# Reading a minibinder interface on adenine phosphoribosyltransferase

The starting design is an 84-residue helical minibinder that sits mostly against loops of adenine phosphoribosyltransferase from Demequina.

Target: MEHVITLADFDTYPDFPVEGILFYDIAPILADPERFRAACDDLMPADAAVDLVVGVDARGFIFAPVVAQALNVGMSMVRKKGKMPGDLLEADATIEYGASELVLNPNGVAGKRVLVIDDVLATGGTARAVADMLHRAGAASVQFSFLMEIEALPGRERLAGYDVHACVSV

Starting binder: MRERLEEIRNFFKEMGKYGLKAAYAYLVYAIYRLLFDVDDGYLPPFSKKTEEILEELKKKFAKFKTWEDYEELVEIIDKMIEEN

The predicted pose of the binder on its target:
Amino acid sequence: MEHVITLADFDTYPDFPVEGILFYDIAPILADPERFRAACDDLMPADAAVDLVVGVDARGFIFAPVVAQALNVGMSMVRKKGKMPGDLLEADATIEYGASELVLNPNGVAGKRVLVIDDVLATGGTARAVADMLHRAGAASVQFSFLMEIEALPGRERLAGYDVHACVSV
Amino acid sequence: MRERLEEIRNFFKEMGKYGLKAAYAYLVYAIYRLLFDVDDGYLPPFSKKTEEILEELKKKFAKFKTWEDYEELVEIIDKMIEEN
């Protein structure tokens, strides 16, 4: 019977970053081969309608190559500005938290059905900026998979119109 | 640093439009990201004055329950921006 990722699979640390908060750490998921495989499997869409996987800097890079290999497709990176050379697209959502620092190399994106992978869906701002760059690069479609979503934030609502999957919710 | 703090203030206010619960959750996430980005070298280390204001923020945040608390948190974020 295959393992399914739940919040019990994370390590927890109380009172971080502030008193009364429980921080969830992915370290035990990464360190255990059964849990790591389960996380990567859960991040994949069931129908495999994906031509390219895009990992978001930095923790999306942990999962994106594994998913891309399992789907037998290539991958691309959304990275922090200054970490890649080339003719790059820059994030256009200037009001989004941290989004103005993200860039994408558009090579290989045109016409592709893209799966975007990152670790946390918070406000949806980063994800919206990434979708915008992918559409400008000519992506045929964009869908999202996250390891974790923050239910109290409107990230899923702000991504209305996209297929959005999250392995766990906090 | 100043630019990141201004973004935090702006998104804290934007999340406030969705209610106190969303503003609360956002600030937890924003403090977490700020700390890790400094630790990872994406942002400069905090000055002593900025660390003091950040501790003031954390203490006030622990008591965050009302719209008055929300406004006080905005003021503390503004102090942190002014320092940077």

The binder's second helix supplies most of the interface, covering target Phe16, Pro17, Ile21 and Phe23 as well as Ala122, Thr123, Ile150, Ala152 and Leu153. Its first helix meets target Tyr97, Thr123, Leu153 and Pro154, and its third reaches target Val18.

All structures and outcomes here come from computation, with no affinity measured. Each round is compared with the incumbent, meaning the best design so far.

## Round 1: tyrosine 42 to methionine

Binder Tyr42 sits in a loop, resting against target Lys83. On a quick pass, methionine seems binding-neutral in the prediction. It only grazes target Lys80 and Lys83, which suggests that the ring's contact is worth little. The starting design remains the incumbent.

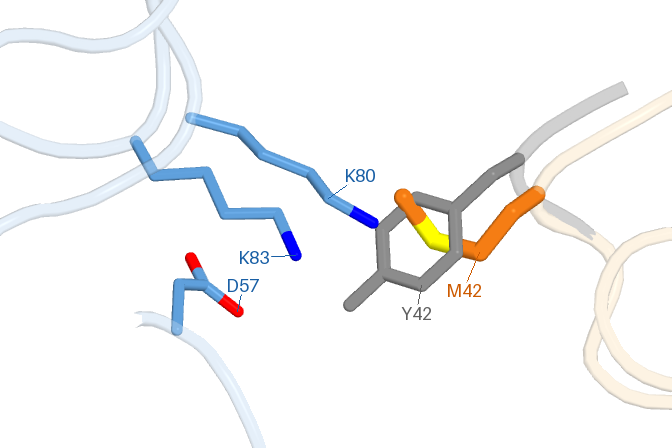
Tyrosine 42 to methionine, with the old side chain gray, the new one orange, and target Asp57, Lys80 and Lys83 blue. These views use one predicted model apiece and draw its polar contacts as dashes; some don't hold up in repeat predictions, and the text doesn't count them.

## Round 2: alanine 25 to leucine

Ala25, on the binder's second helix, tucks against target Ala152 and Leu153. The modelled interface after this substitution is plausibly less stable. The binder can no longer be placed reliably, so there are no new contacts to read. A space that suits a methyl group probably cannot take leucine, and alanine stays.

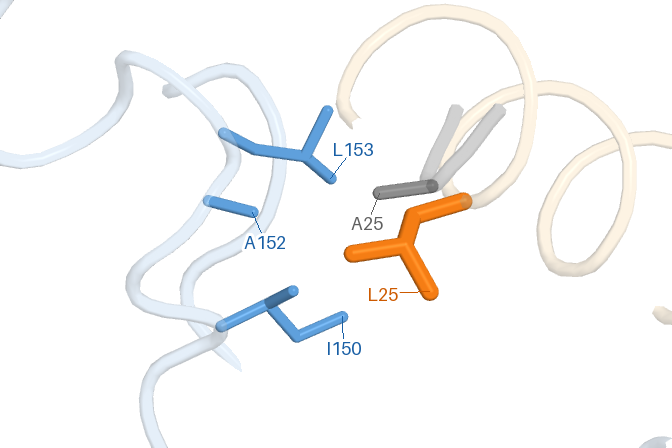
Alanine 25 to leucine, with target Ile150, Ala152 and Leu153.

## Round 3: alanine 25 to tyrosine, lysine 58 to tryptophan

Binder Ala25 faces target Ala152 and Leu153, while Lys58, on the binder's third helix, touches target Val18. With both substitutions, the binder is expected to bind less tightly, and neither is kept. Its position on the target is again uncertain. Crowding at 25 would fit the leucine result, but the tryptophan may contribute too.

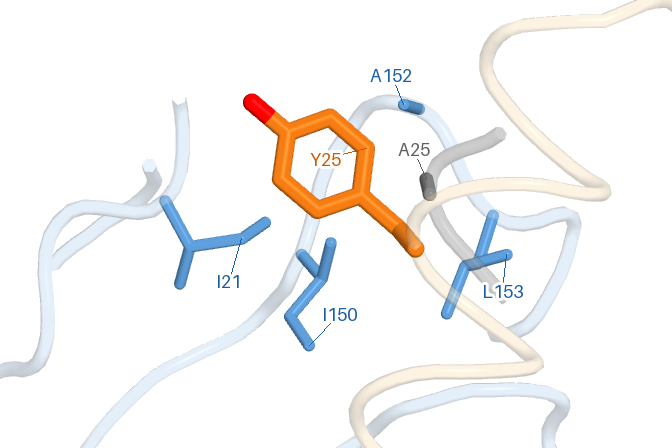
Alanine 25 to tyrosine, with target Ile21, Ile150, Ala152 and Leu153.

## Round 4: glutamate 6 to lysine, tyrosine 29 to histidine

Binder Glu6, on the first helix, has no consistent partner, and binder Tyr29, on the second, lies against target Ala122 and Ile150. The predicted outcome for engagement of the target is essentially no change.

Binder Lys6 finds no partner either, and His29 keeps both of tyrosine's, although binder Val28 loses target Pro17. A smaller ring apparently serves here. The incumbent stands.

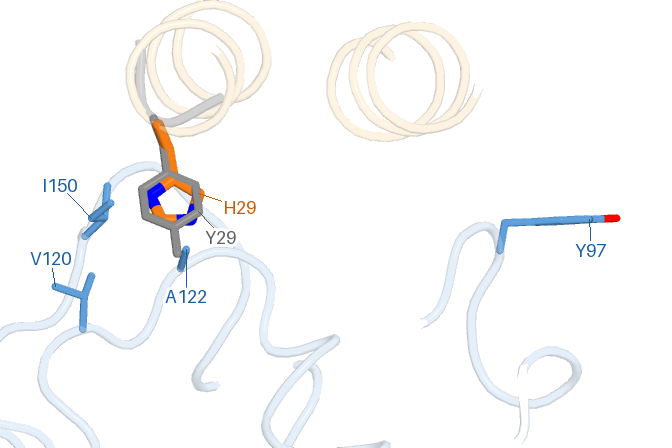
Tyrosine 29 to histidine, with target Tyr97, Val120, Ala122 and Ile150.

## Round 5: tyrosine 29 to valine

This removes the binder ring that meets target Ala122 and Ile150. At first look, valine seems neutral for predicted binding.

It merely brushes those residues and target Leu153. Meanwhile binder Tyr32 gains target Phe16, and binder Arg33 is no longer close to the similarly charged target Arg59. Either these shifts compensate or the ring matters little. Tyr29 stays.

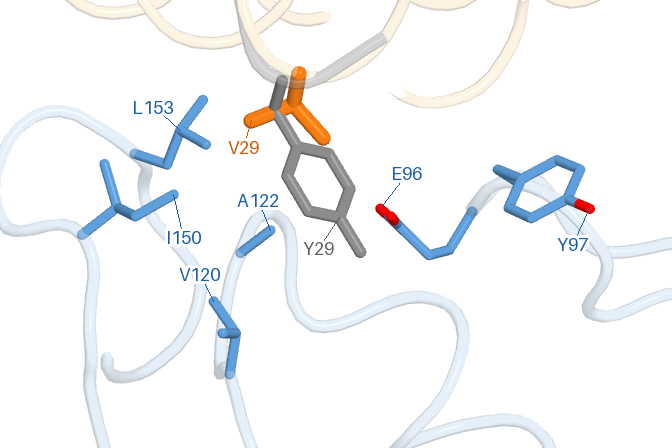
Tyrosine 29 to valine, with target residues including Ala122, Ile150 and Leu153.

## Round 6: phenylalanine 11 to glutamate

Phe11, on the binder's first helix, leans on target Tyr97. After the substitution, the computed interface is plausibly more stable, and this variant becomes the incumbent.

The contacts do not explain why: an aromatic contact disappears, and the new carboxylate lies near target Glu96, another negative charge.

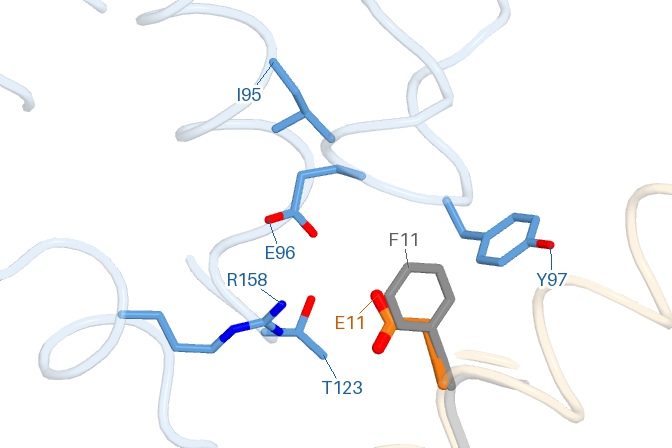
Phenylalanine 11 to glutamate, with target Ile95, Glu96, Tyr97, Thr123 and Arg158.

## Round 7: phenylalanine 61 to leucine

In the incumbent, binder Phe61 reaches from the third helix to target Val18 and Ile21. With leucine, the binder is expected to bind more tightly, so Leu61 is carried forward alongside Glu11.

Leucine retains only target Val18, and binder Lys58 loses its contact with that valine. The smaller hydrophobic side chain may fit this loop more comfortably, though the contacts alone show no gain.

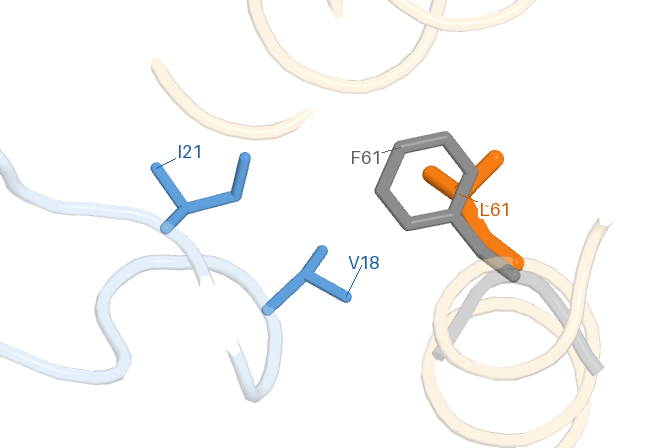
Phenylalanine 61 to leucine, with target Val18 and Ile21.

## Round 8: lysine 21 to tyrosine

Lys21, on the binder's second helix, now just skims target Ala152. For engagement of the target, the predicted result is a loss.

Tyrosine makes fuller contact with that alanine, so the contacts do not account for the drop. A flexible, charged side chain may simply suit this spot better than a ring. Lys21 is retained.

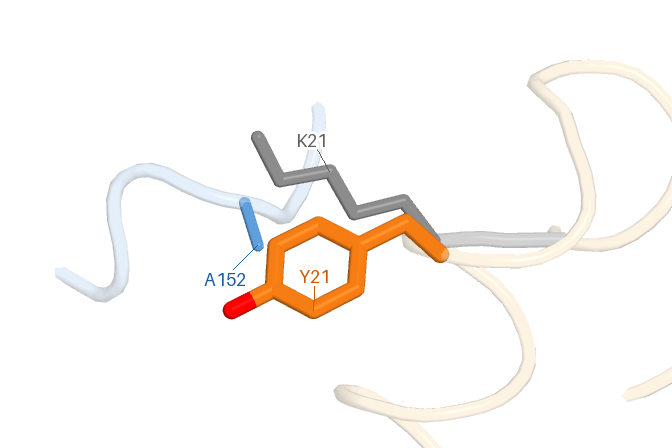
Lysine 21 to tyrosine, with target Ala152.

## Round 9: glutamate 7 to histidine, tyrosine 32 to glutamate

Binder Glu7, on the first helix, touches target Gly98, and binder Tyr32, on the second, covers target Pro17 and Phe23. On a quick pass, the pair seems to help predicted binding, and both join the incumbent.

Each new residue keeps its predecessor's partners. Binder Tyr42 gains target Lys80, binder Lys58 regains target Val18, and binder Arg4 no longer sits near the positive charge of target Lys80. Binder Glu32 might also offset the positive charge around target Arg59, but neither substitution can be credited alone.

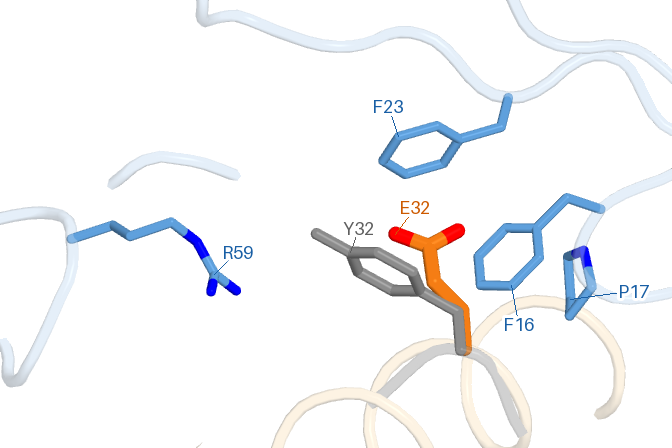
Tyrosine 32 to glutamate, with target Phe16, Pro17, Phe23 and Arg59.

## Round 10: tyrosine 24 to isoleucine

Tyr24, on the binder's second helix, rests on target Ile21. The modelled interface with isoleucine is plausibly as stable as before. The new residue makes no lasting contact, so this interaction looks dispensable, perhaps because binder Val28 also covers target Ile21. The incumbent is unchanged.

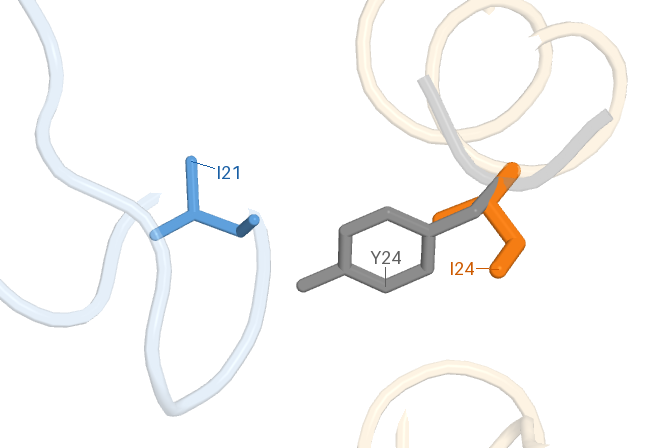
Tyrosine 24 to isoleucine, with target Ile21.

## Round 11: methionine 15 to alanine, phenylalanine 36 to tyrosine

Binder Met15, on the first helix, nestles among target Thr123, Leu153 and Pro154. Binder Phe36, on the second, meets target Phe16 and Phe23. With these substitutions, the binder is expected to bind far less tightly, and both are dropped.

Binder Ala15 hardly reaches target Leu153, while binder Tyr36 leaves both phenylalanines and only grazes target Ala58. A new salt bridge from binder Arg4 to target Glu101 and a contact from binder Tyr26 to target Leu153 do not make up for it. Alanine probably leaves a gap, and tyrosine's hydroxyl may be awkward to bury among rings, but their shares of the loss cannot be separated.

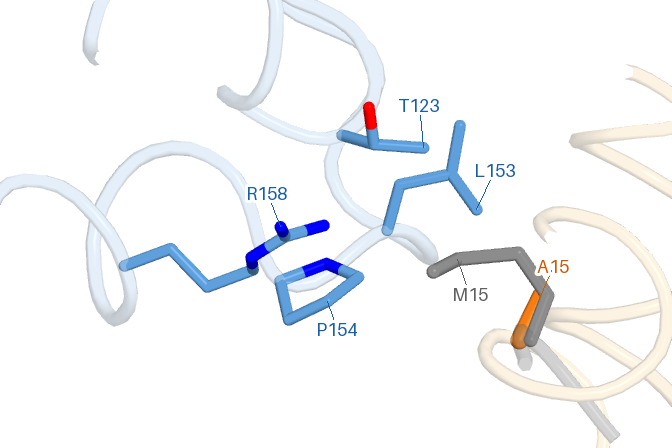
Methionine 15 to alanine, with target Thr123, Leu153, Pro154 and Arg158.

## Round 12: histidine 7 to threonine, leucine 35 to lysine

Binder His7 contacts target Gly98, and Leu35, on the binder's second helix, contacts target Phe16. The computed effect on target engagement is about nil. Threonine keeps the glycine contact, while lysine has no regular partner. Position 35 may be peripheral enough to let a charge face solvent. Neither substitution is kept.

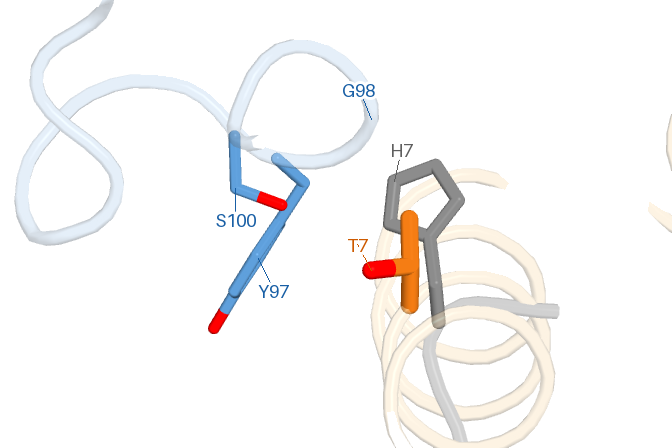
Histidine 7 to threonine, with target Tyr97, Gly98 and Ser100.

## Round 13: histidine 7 to arginine

Here binder His7, beside target Gly98, changes alone. A quick read of the prediction is that arginine seems binding-neutral, so histidine stays.

Arginine lies along target Tyr97, Gly98 and Glu101, with a hydrogen bond to target Ser100 and a salt bridge to that glutamate. Binder Arg4 and Arg33 also gain salt bridges, to target Glu101 and Asp119 respectively. The cost of desolvating and ordering these long, charged side chains may cancel what they gain.

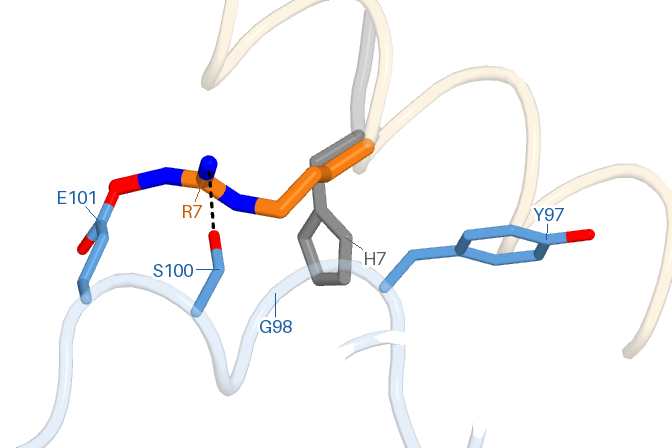
Histidine 7 to arginine, with target Tyr97, Gly98, Ser100 and Glu101.

## Round 14: tyrosine 26 to valine

Tyr26, on the binder's second helix, sits against target Thr123. The predicted interface afterward is plausibly about as stable as the incumbent's. Valine holds that contact and adds target Leu153, suggesting that a compact nonpolar group is enough here. It is not carried forward.

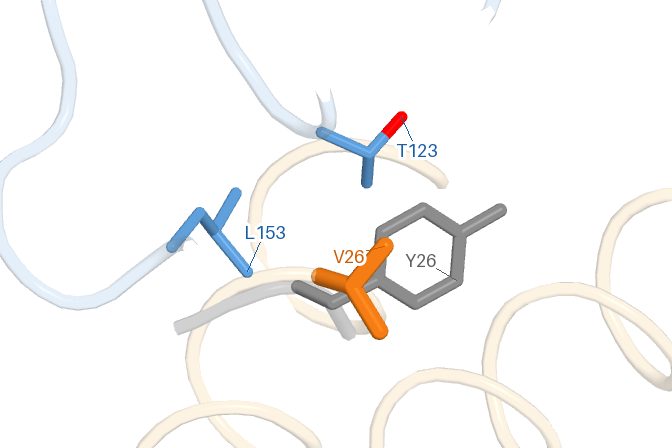
Tyrosine 26 to valine, with target Thr123 and Leu153.

## Round 15: tyrosine 42 to tryptophan

The binder's loop residue Tyr42 now rests against target Lys80. With tryptophan, the binder is expected to bind about as tightly. The larger ring finds no persistent contact, which, like the methionine result, suggests that this position contributes little. Tyrosine remains.

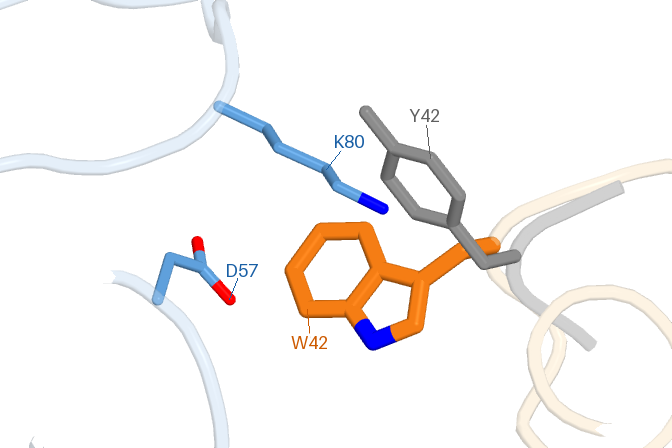
Tyrosine 42 to tryptophan, with target Asp57 and Lys80.

## Round 16: lysine 58 to phenylalanine

Binder Lys58 lies against target Val18. The predicted outcome for target engagement is a loss, and the incumbent holds.

Phenylalanine still touches that valine, but binder Val28 loses target Pro17 and binder Leu35 loses target Phe16. Binder Arg4 and Arg33 again gain salt bridges to target Glu101 and Asp119. A rigid ring may nudge the target loop away from the second helix, which would also be compatible with the tryptophan in round 3.

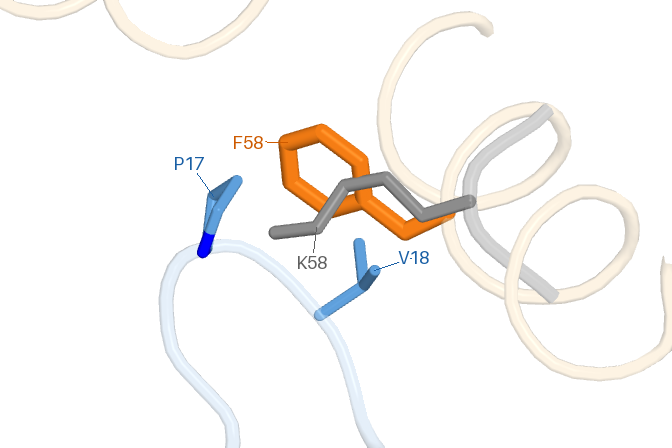
Lysine 58 to phenylalanine, with target Pro17 and Val18.

## The best design and what this target wants

The best design is the round 9 variant, carrying glutamate 7 to histidine, phenylalanine 11 to glutamate, tyrosine 32 to glutamate and phenylalanine 61 to leucine. Its predicted binding is far better than the start's, and its interface is modelled with confidence.

Final binder: MRERLEHIRNEFKEMGKYGLKAAYAYLVYAIERLLFDVDDGYLPPFSKKTEEILEELKKKLAKFKTWEDYEELVEIIDKMIEEN

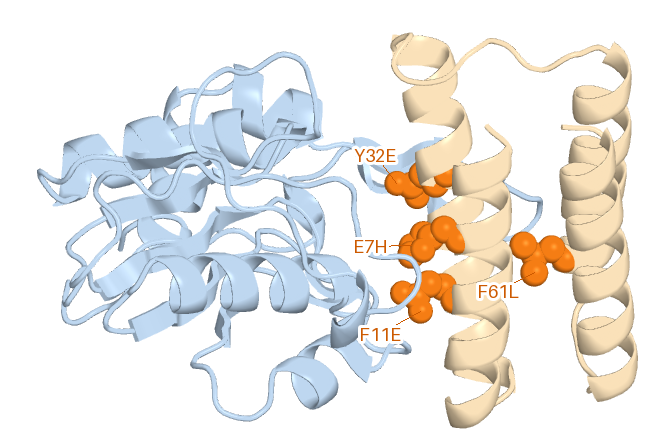
The final complex, with the target pale blue, the binder pale orange and the side chains that differ from the start as orange spheres.

The predictions favor a largely nonpolar core. Binder Met15 lies against target Thr123, Leu153 and Pro154, and binder Phe36 against target Phe16 and Phe23; replacing them together gives the largest predicted loss. Binder Val28 and Ile31 cover target Pro17, though neither is varied. Binder position 25 appears to need a small side chain beside target Leu153. At target Val18, the favored binder residues are leucine at 61 and lysine at 58, each ahead of phenylalanine.

Around that core, the predictions favor several polar binder residues: Lys21, Glu11, and His7 with Glu32 as a pair. In the final model, binder Glu11 hydrogen-bonds to target Thr123, a possible reason for its benefit despite the nearby target Glu96. Binder positions 24, 26, 29, 35 and 42 tolerate the replacements tried, as does 7 once it is histidine.

On these predictions, avoid bulk at binder position 25, aromatic rings at 21 and 58, and giving up Met15 and Phe36 together. Be wary of judging a substitution by its added salt bridges, since they appear here in both neutral and losing variants.